Designing a minibinder against the phosphatase PtpB

How can a small helical protein fit a surface where aromatic rings and aliphatic side chains lie among charged groups and exposed backbone? Covering nonpolar atoms is generally favorable, but polar groups that lose their water need new partners. This is the problem posed by a site on PtpB, a low molecular weight protein-tyrosine-phosphatase from Jeotgalicoccus.

Target sequence: MSKYLFICTGNTCRSPLAESYARQKFPKTDISSRGLYVAEDTTNSQSLEIIKDEHLPLPSLPQQLTEEDVKDSTLLVMGNGHKEIIKSRWPEANVQLISEYASEETADINDPYGGTKKDYDAVFYQLKHYIDKFKW

Starting binder, 91 residues: GELPRRAARRARRIQRELRADPGMGPREVIRLLREFKDVLAEYERRGGDRRELKNDFRETLMLLMLHAPKLGDPEVDEVFIEVVREMYKFN

In silico complex, binder last:
Amino acid sequence: MSKYLFICTGNTCRSPLAESYARQKFPKTDISSRGLYVAEDTTNSQSLEIIKDEHLPLPSLPQQLTEEDVKDSTLLVMGNGHKEIIKSRWPEANVQLISEYASEETADINDPYGGTKKDYDAVFYQLKHYIDKFKW
Amino acid sequence: GELPRRAARRARRIQRELRADPGMGPREVIRLLREFKDVLAEYERRGGDRRELKNDFRETLMLLMLHAPKLGDPEVDEVFIEVVREMYKFN
Repeated sequence: MSKYLFICTGNTCRSPLAESYARQKFPKTDISSRGLYVAEDTTNSQSLEIIKDEHLPLPSLPQQLTEEDVKDSTLLVMGNGHKEIIKSRWPEANVQLISEYASEETADINDPYGGTKKDYDAVFYQLKHYIDKFKW
Repeated sequence: GELPRRAARRARRIQRELRADPGMGPREVIRLLREFKDVLAEYERRGGDRRELKNDFRETLMLLMLHAPKLGDPEVDEVFIEVVREMYKFN
């Protein structure tokens, strides 16, 4: 049984949205999320608002990516910067952009930092677009 | 205003130092992480709108992310978490 981890910087904005959407769409797949540098213990309120409005399952709380996670999981990252960081620490990691995993695209999922509800909505639709193409 | 311009100049100087030295060591990366933390903290304390500088702040963080993890230094990682906390305060 393969384990999949969505990865962003803080595990508060983008990766919780991806986790919640993917868990609803693929309830039998082992799905969670992690951050590269976790500083907060709760999911961002704008992300939670989307999760509530879309009737999605609550995501796991922010958790730091560990060496054990890397060994046991396929890592699905938001951007090329995340991919480079993971490969520099763990050269053998199974890590791909969400866009690459979904299709032959190589696009980053935008960081909604400093953004409005519209920016968070756009990130959610981008994640939905790619996750809908997953073959889980 | 004067506040956003000053914060942007400080962030861009950090960016230039990072670009100029791809092999920067842990002590220098920690110095830049702490300086960026101070930029973020001062900007917020003085009433700055983070949305106005989102591109400069995101670029600075991205460059730090490309330098810090490859060092494998626990102190670097600890300071980086402090920067992330400051940057994404009020998530």

All structures and binding outcomes here are computed predictions, not laboratory measurements. Each round compares a variant with the incumbent, the best design so far, and every replacement is in the binder.

1. What follows from M65V, in helix 3? Result: The variant underperforms in silico, and methionine stays. M65 rests against target I85, and the shorter, branched valine may not reach as far. The variant cannot be placed reliably on the target, so its contacts are unknown.

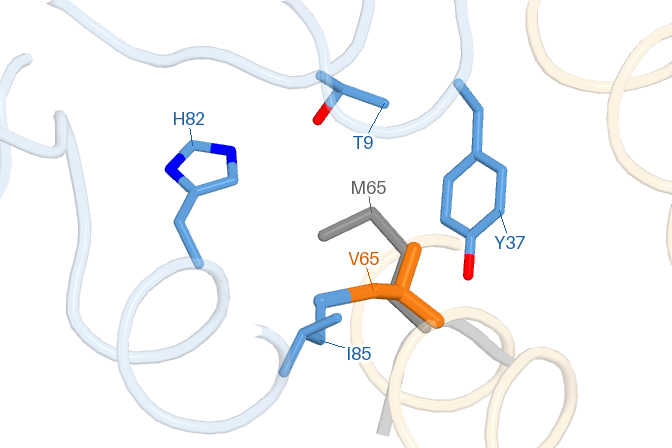
M65V beside target T9, Y37, H82 and I85, with the old side chain gray, the new one orange and target residues blue. These views use one predicted model apiece and draw its polar contacts as dashes; only those that persist from model to model count as bonds in the text.

2. How does the loop replacement F90A fare? Result: It roughly ties with the incumbent in silico and is not adopted. F90 only grazes target N44, and alanine has no steady partner, suggesting that the ring contributes little. Binder M62 and M87 each lose a contact, at no evident cost.

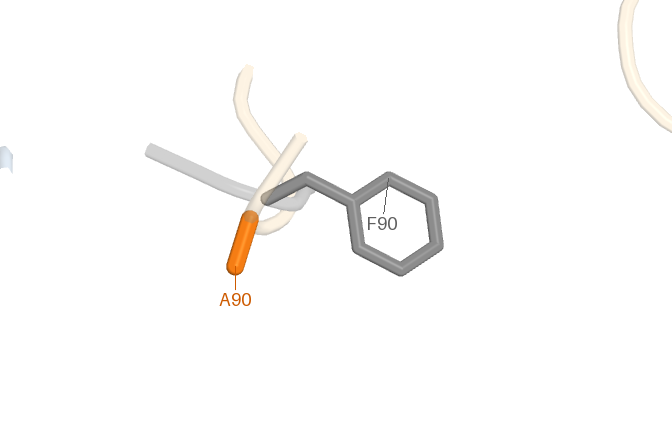
F90A, with no target residue near enough to be drawn.

3. What does R85L do in helix 4? Result: Leucine underperforms arginine in silico. Binder R85 lies against target A39 and hydrogen-bonds to its backbone. A leucine side chain cannot make that bond, a plausible cause, although the variant yields no dependable model of the complex. R85 is retained.

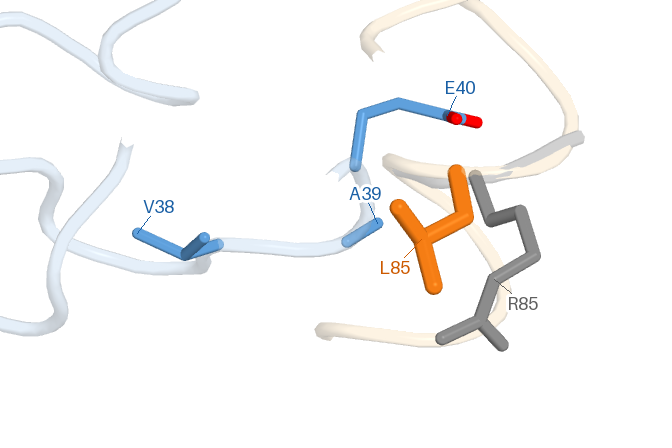
R85L laid onto the earlier design's pose, with target V38, A39 and E40.

4. How does P69A, in helix 3, compare? Result: It outperforms the incumbent by a wide margin in silico and takes its place. Proline touches target Y37, I85 and R89, whereas alanine touches only I85. However, binder M65 now reaches target Y37, and binder L66 reaches target I85. Binder R51 trades target G114 for a salt bridge with D119, while binder M87 loses a backbone hydrogen bond. Because proline disrupts helices, its removal may let neighboring residues settle better.

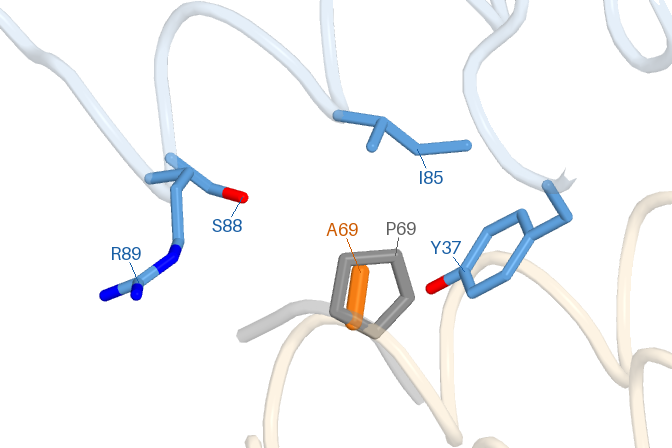
P69A among target Y37, I85, S88 and R89.

5. What happens with M65T, in helix 3? Result: In silico, this replacement underperforms badly and is dropped. M65 now spans target Y37 and I85, and the threonine variant has no trustworthy placement. Threonine and valine are both short and beta-branched, so the two results suggest a need for methionine's flexible, nonpolar reach.

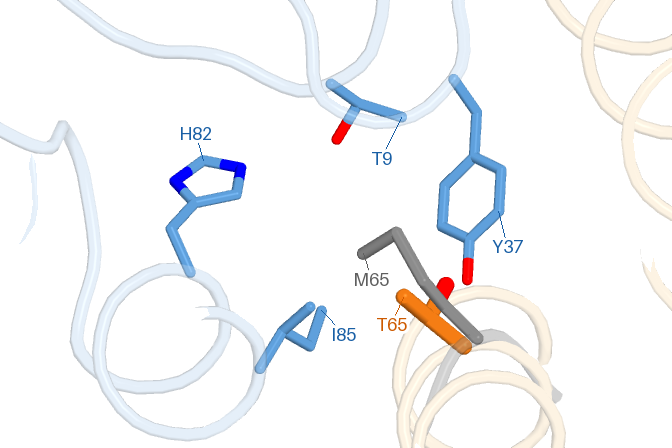
M65T with target T9, Y37, H82 and I85.

6. What is the effect of F57L, also in helix 3? Result: The incumbent outperforms the variant in silico and keeps F57. Both side chains contact target Y113, but binder R58 loses its contact with that ring, even as the backbone of binder A69 gains a hydrogen bond to target Y37. Phenylalanine may offer the tyrosine a better-matched surface.

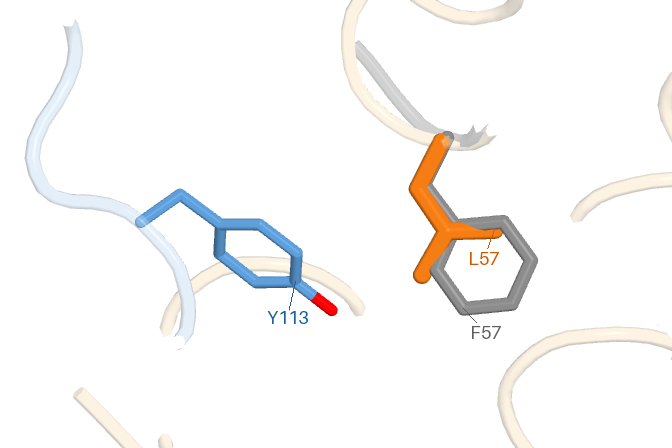
F57L next to target Y113.

7. Where does I81R, in helix 4, rank? Result: The two designs are about level in silico, so I81 stays. Isoleucine lies against target Y37 and A39, and arginine against Y37 and V38. A hydrogen bond appears between binder A69 and target Y37, while one between binder N91 and target Y120 disappears. Arginine's hydrocarbon stem may stand in for isoleucine.

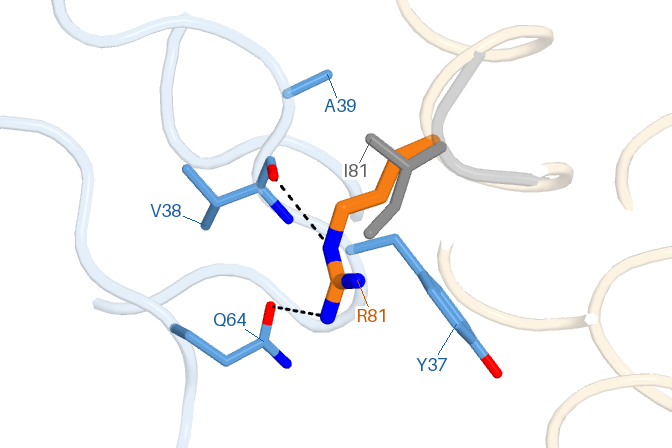
I81R near target Y37, V38, A39 and Q64.

8. What comes of the loop replacement F90E? Result: Glutamate greatly outperforms phenylalanine in silico and is carried forward. Where F90 has no steady contact, E90 nestles against target N44 and S45, hydrogen-bonding to both the side chain and backbone of S45. A carboxylate readily accepts bonds from hydroxyl and amide groups, which probably explains the gain. Elsewhere, binder K54 meets target Y113, while the binder's R51 salt bridge and N91 hydrogen bond are lost.

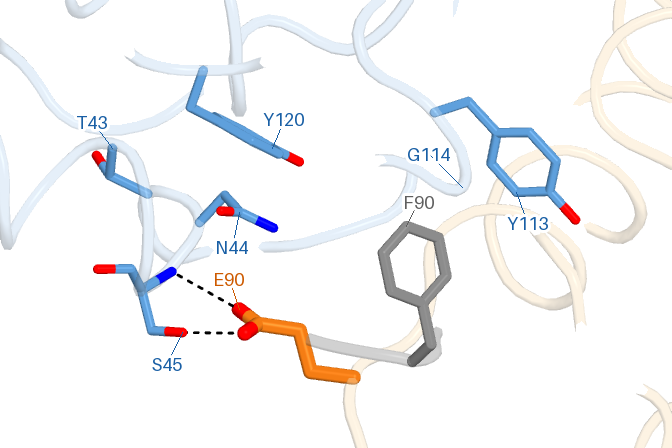
F90E with target T43, N44, S45, Y113, G114 and Y120.

9. How does the design respond to Y88A, in helix 4? Result: It underperforms severely in silico, and tyrosine remains. Binder Y88 hydrogen-bonds to target D111 and presses against D111 and Y113, whereas alanine touches only target E40. Binder K54 and E90 also lose contacts. The ring and its hydroxyl together appear to suit this partly aromatic, partly acidic patch.

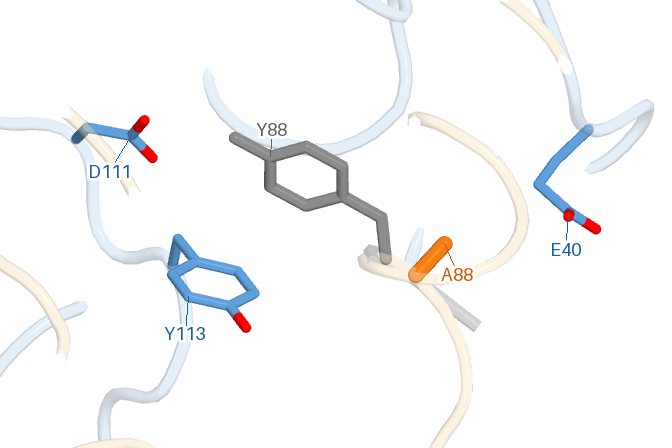
Y88A alongside target E40, D111 and Y113.

10. What does K54I change in helix 3? Result: The variant heavily underperforms the incumbent in silico and is set aside. K54 lies along target Y113, which isoleucine scarcely reaches, and binder R58 loses contact with the same ring. Lysine's length may matter, as may its positive charge near target aspartates.

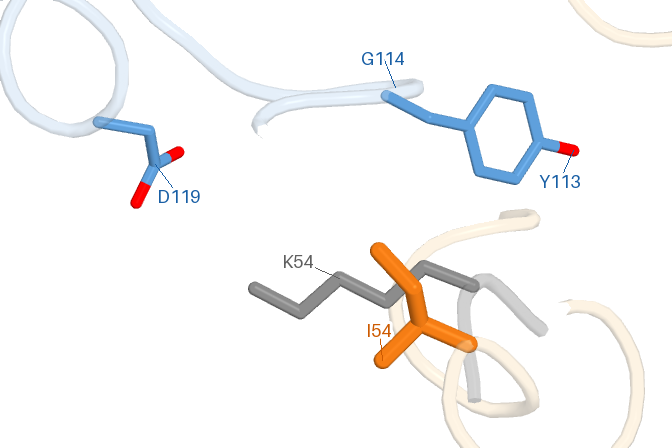
K54I near target Y113, G114 and D119.

11. Does I81L, a swap of isomers in helix 4, make a difference? Result: Leucine underperforms in silico, leaving I81 in place. Both isomers touch target Y37 and A39. Binder D77 loses contact with target Y37, while binder K54 gains a salt bridge to target D119. These shifts do not clearly explain the decline, especially since arginine is tolerated here.

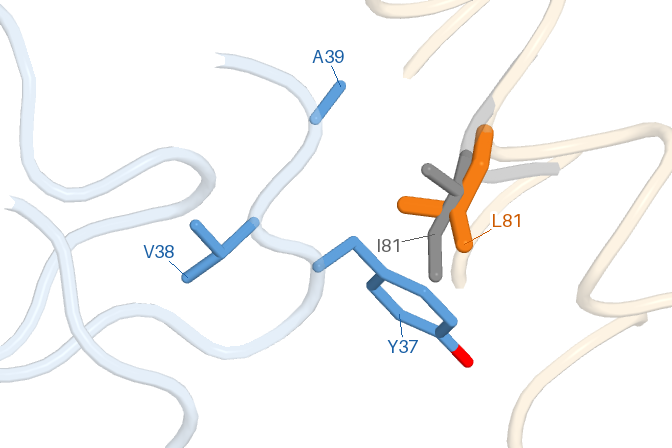
I81L beside target Y37, V38 and A39.

12. How does A69N fare in helix 3? Result: Alanine outperforms asparagine in silico, so the incumbent stands. N69 keeps the contact with target I85, adds one with R89, and hydrogen-bonds to target S88 and R89. The added bonds may not repay the cost of stripping water from an amide, and asparagine also favors helices less than alanine does.

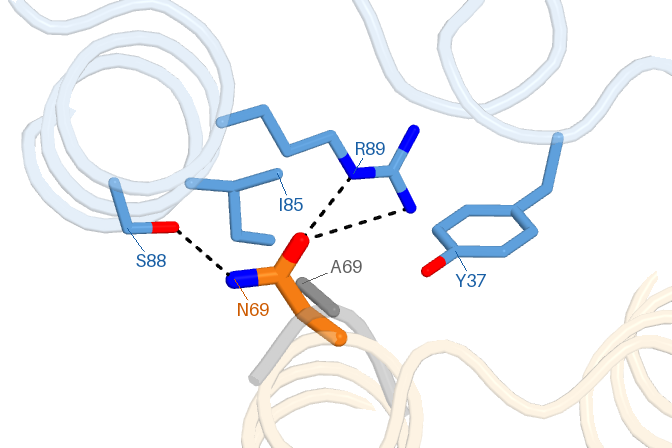
A69N among target Y37, I85, S88 and R89.

13. What is the outcome of R58S, in helix 3? Result: Serine underperforms in silico and is not kept. R58 contacts target D111 and Y113 and hydrogen-bonds to the D111 backbone, while S58 has no lasting partner. Binder K54 leaves target Y113 and takes over the backbone bond, and binder R85 gains a salt bridge to target E40. These rearrangements apparently cannot make up for the missing side-chain bulk.

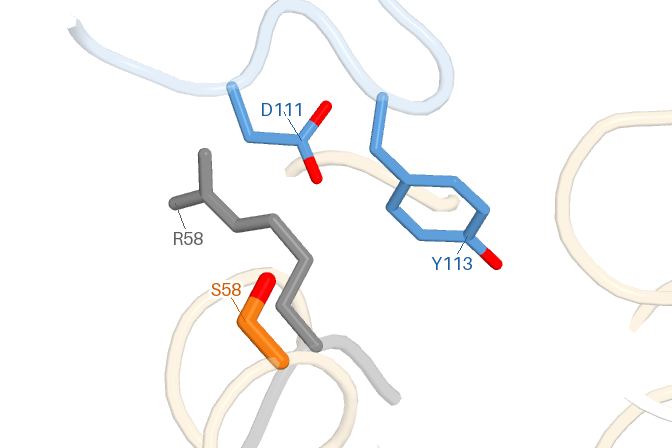
R58S with target D111 and Y113.

14. What happens when A69L in helix 3 is combined with F80M in helix 4? Result: The pair outperforms the incumbent in silico, and both replacements are carried forward. Alanine touches only target I85, but L69 fits against I85, R89 and W90, with backbone hydrogen bonds to target Y37 and R89. M80 contacts target Y37, as F80 does, and binder K54 shifts from target Y113 to D111. Leucine's broader nonpolar contact may help, but this round cannot assign credit to either replacement alone.

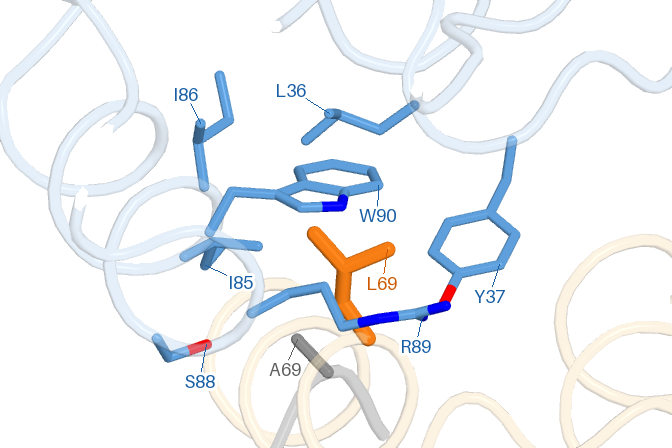
A69L with target L36, Y37, I85, I86, S88, R89 and W90.

15. How does V84Y, in helix 4, compare? Result: By a large margin, it underperforms in silico, and valine stays. Binder V84 sits among target T9, Y37 and A39. Tyrosine keeps only T9 of these, and instead touches target G10 and hydrogen-bonds to its backbone. Binder K54 separates from target D111, and binder L66 from target E84, suggesting that the ring is too bulky and displaces the neighboring helix.

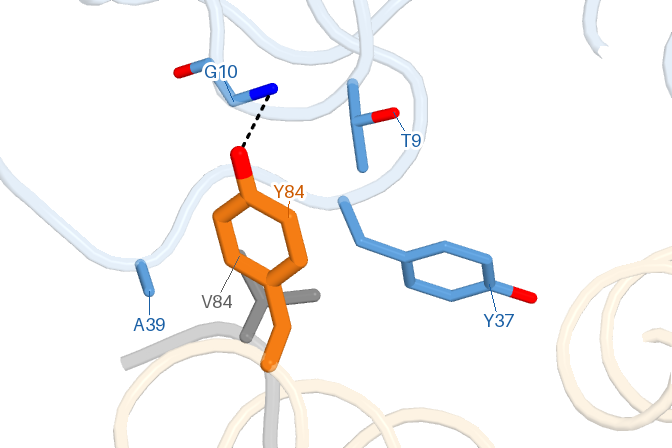
V84Y among target T9, G10, Y37 and A39.

16. What follows from R58I, in helix 3? Result: Isoleucine outperforms arginine in silico, giving a new incumbent. Going into this round, R58 sits close to the like charge of target R14, whereas I58 rests against target D111. Binder R50 gains contacts with target Y113 and G114, and binder K54 bonds to target N110, although binder Y88 and K89 lose backbone bonds to target Y113. Isoleucine probably relieves repulsion while supplying the bulk that serine lacks.

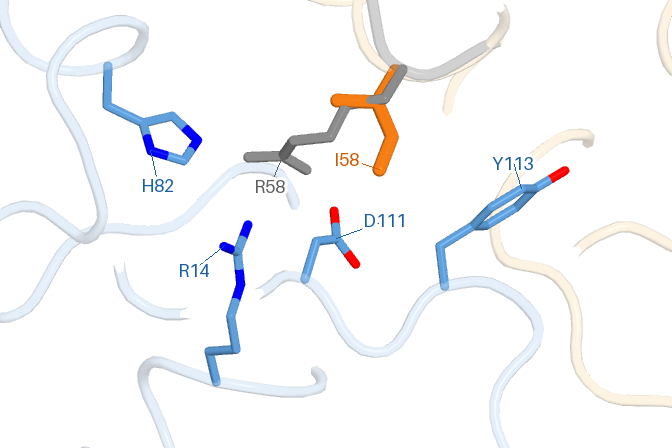
R58I near target R14, H82, D111 and Y113.

The best design overall comes from round 16 and differs from the start by R58I, P69L, F80M and F90E. It far outperforms the starting binder in silico, and its interface is predicted with confidence.

Final sequence: GELPRRAARRARRIQRELRADPGMGPREVIRLLREFKDVLAEYERRGGDRRELKNDFIETLMLLMLHALKLGDPEVDEVMIEVVREMYKEN

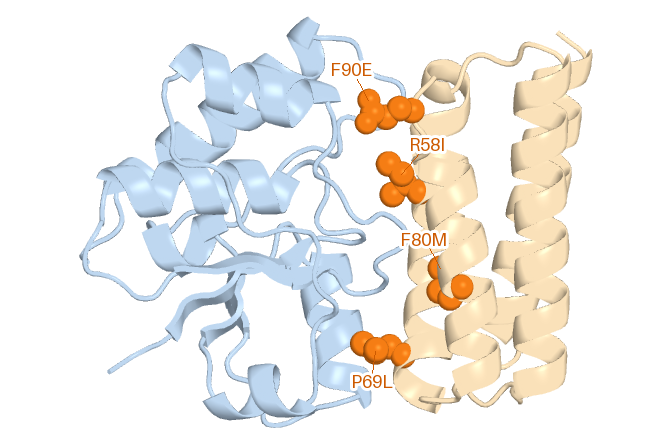
The whole final complex, with the target pale blue, the binder pale orange and side chains that differ from the start as orange spheres.

What does this target want from a binder? The predictions favor a nonpolar face on helices 3 and 4. Binder M62, M65, L66 and L69 gather around target I85, while binder M65, D77, M80 and I81 surround target Y37. Position 65 does best with a long, flexible side chain, and position 84 with a compact one. Position 69 favors a nonpolar helix former, either alanine or leucine, the latter tested only together with M80. Position 81 accepts isoleucine or arginine more readily than leucine.

Around target D111 and Y113, the predictions favor aromatic rings at binder positions 57 and 88, lysine at 54 and an uncharged side chain of some bulk at 58. Polar partners complete the modelled interface, with binder R85 bonding to the backbone of target A39 and binder E90 to target S45.

The predictions argue against proline or asparagine at binder position 69, short branched residues at 65, tyrosine at 84, very small residues at 58 or 88, and aliphatic replacements for K54 or R85. They also discourage placing positive charge beside target R14. Added hydrogen bonds alone do not ensure better predicted binding, as A69N and V84Y show.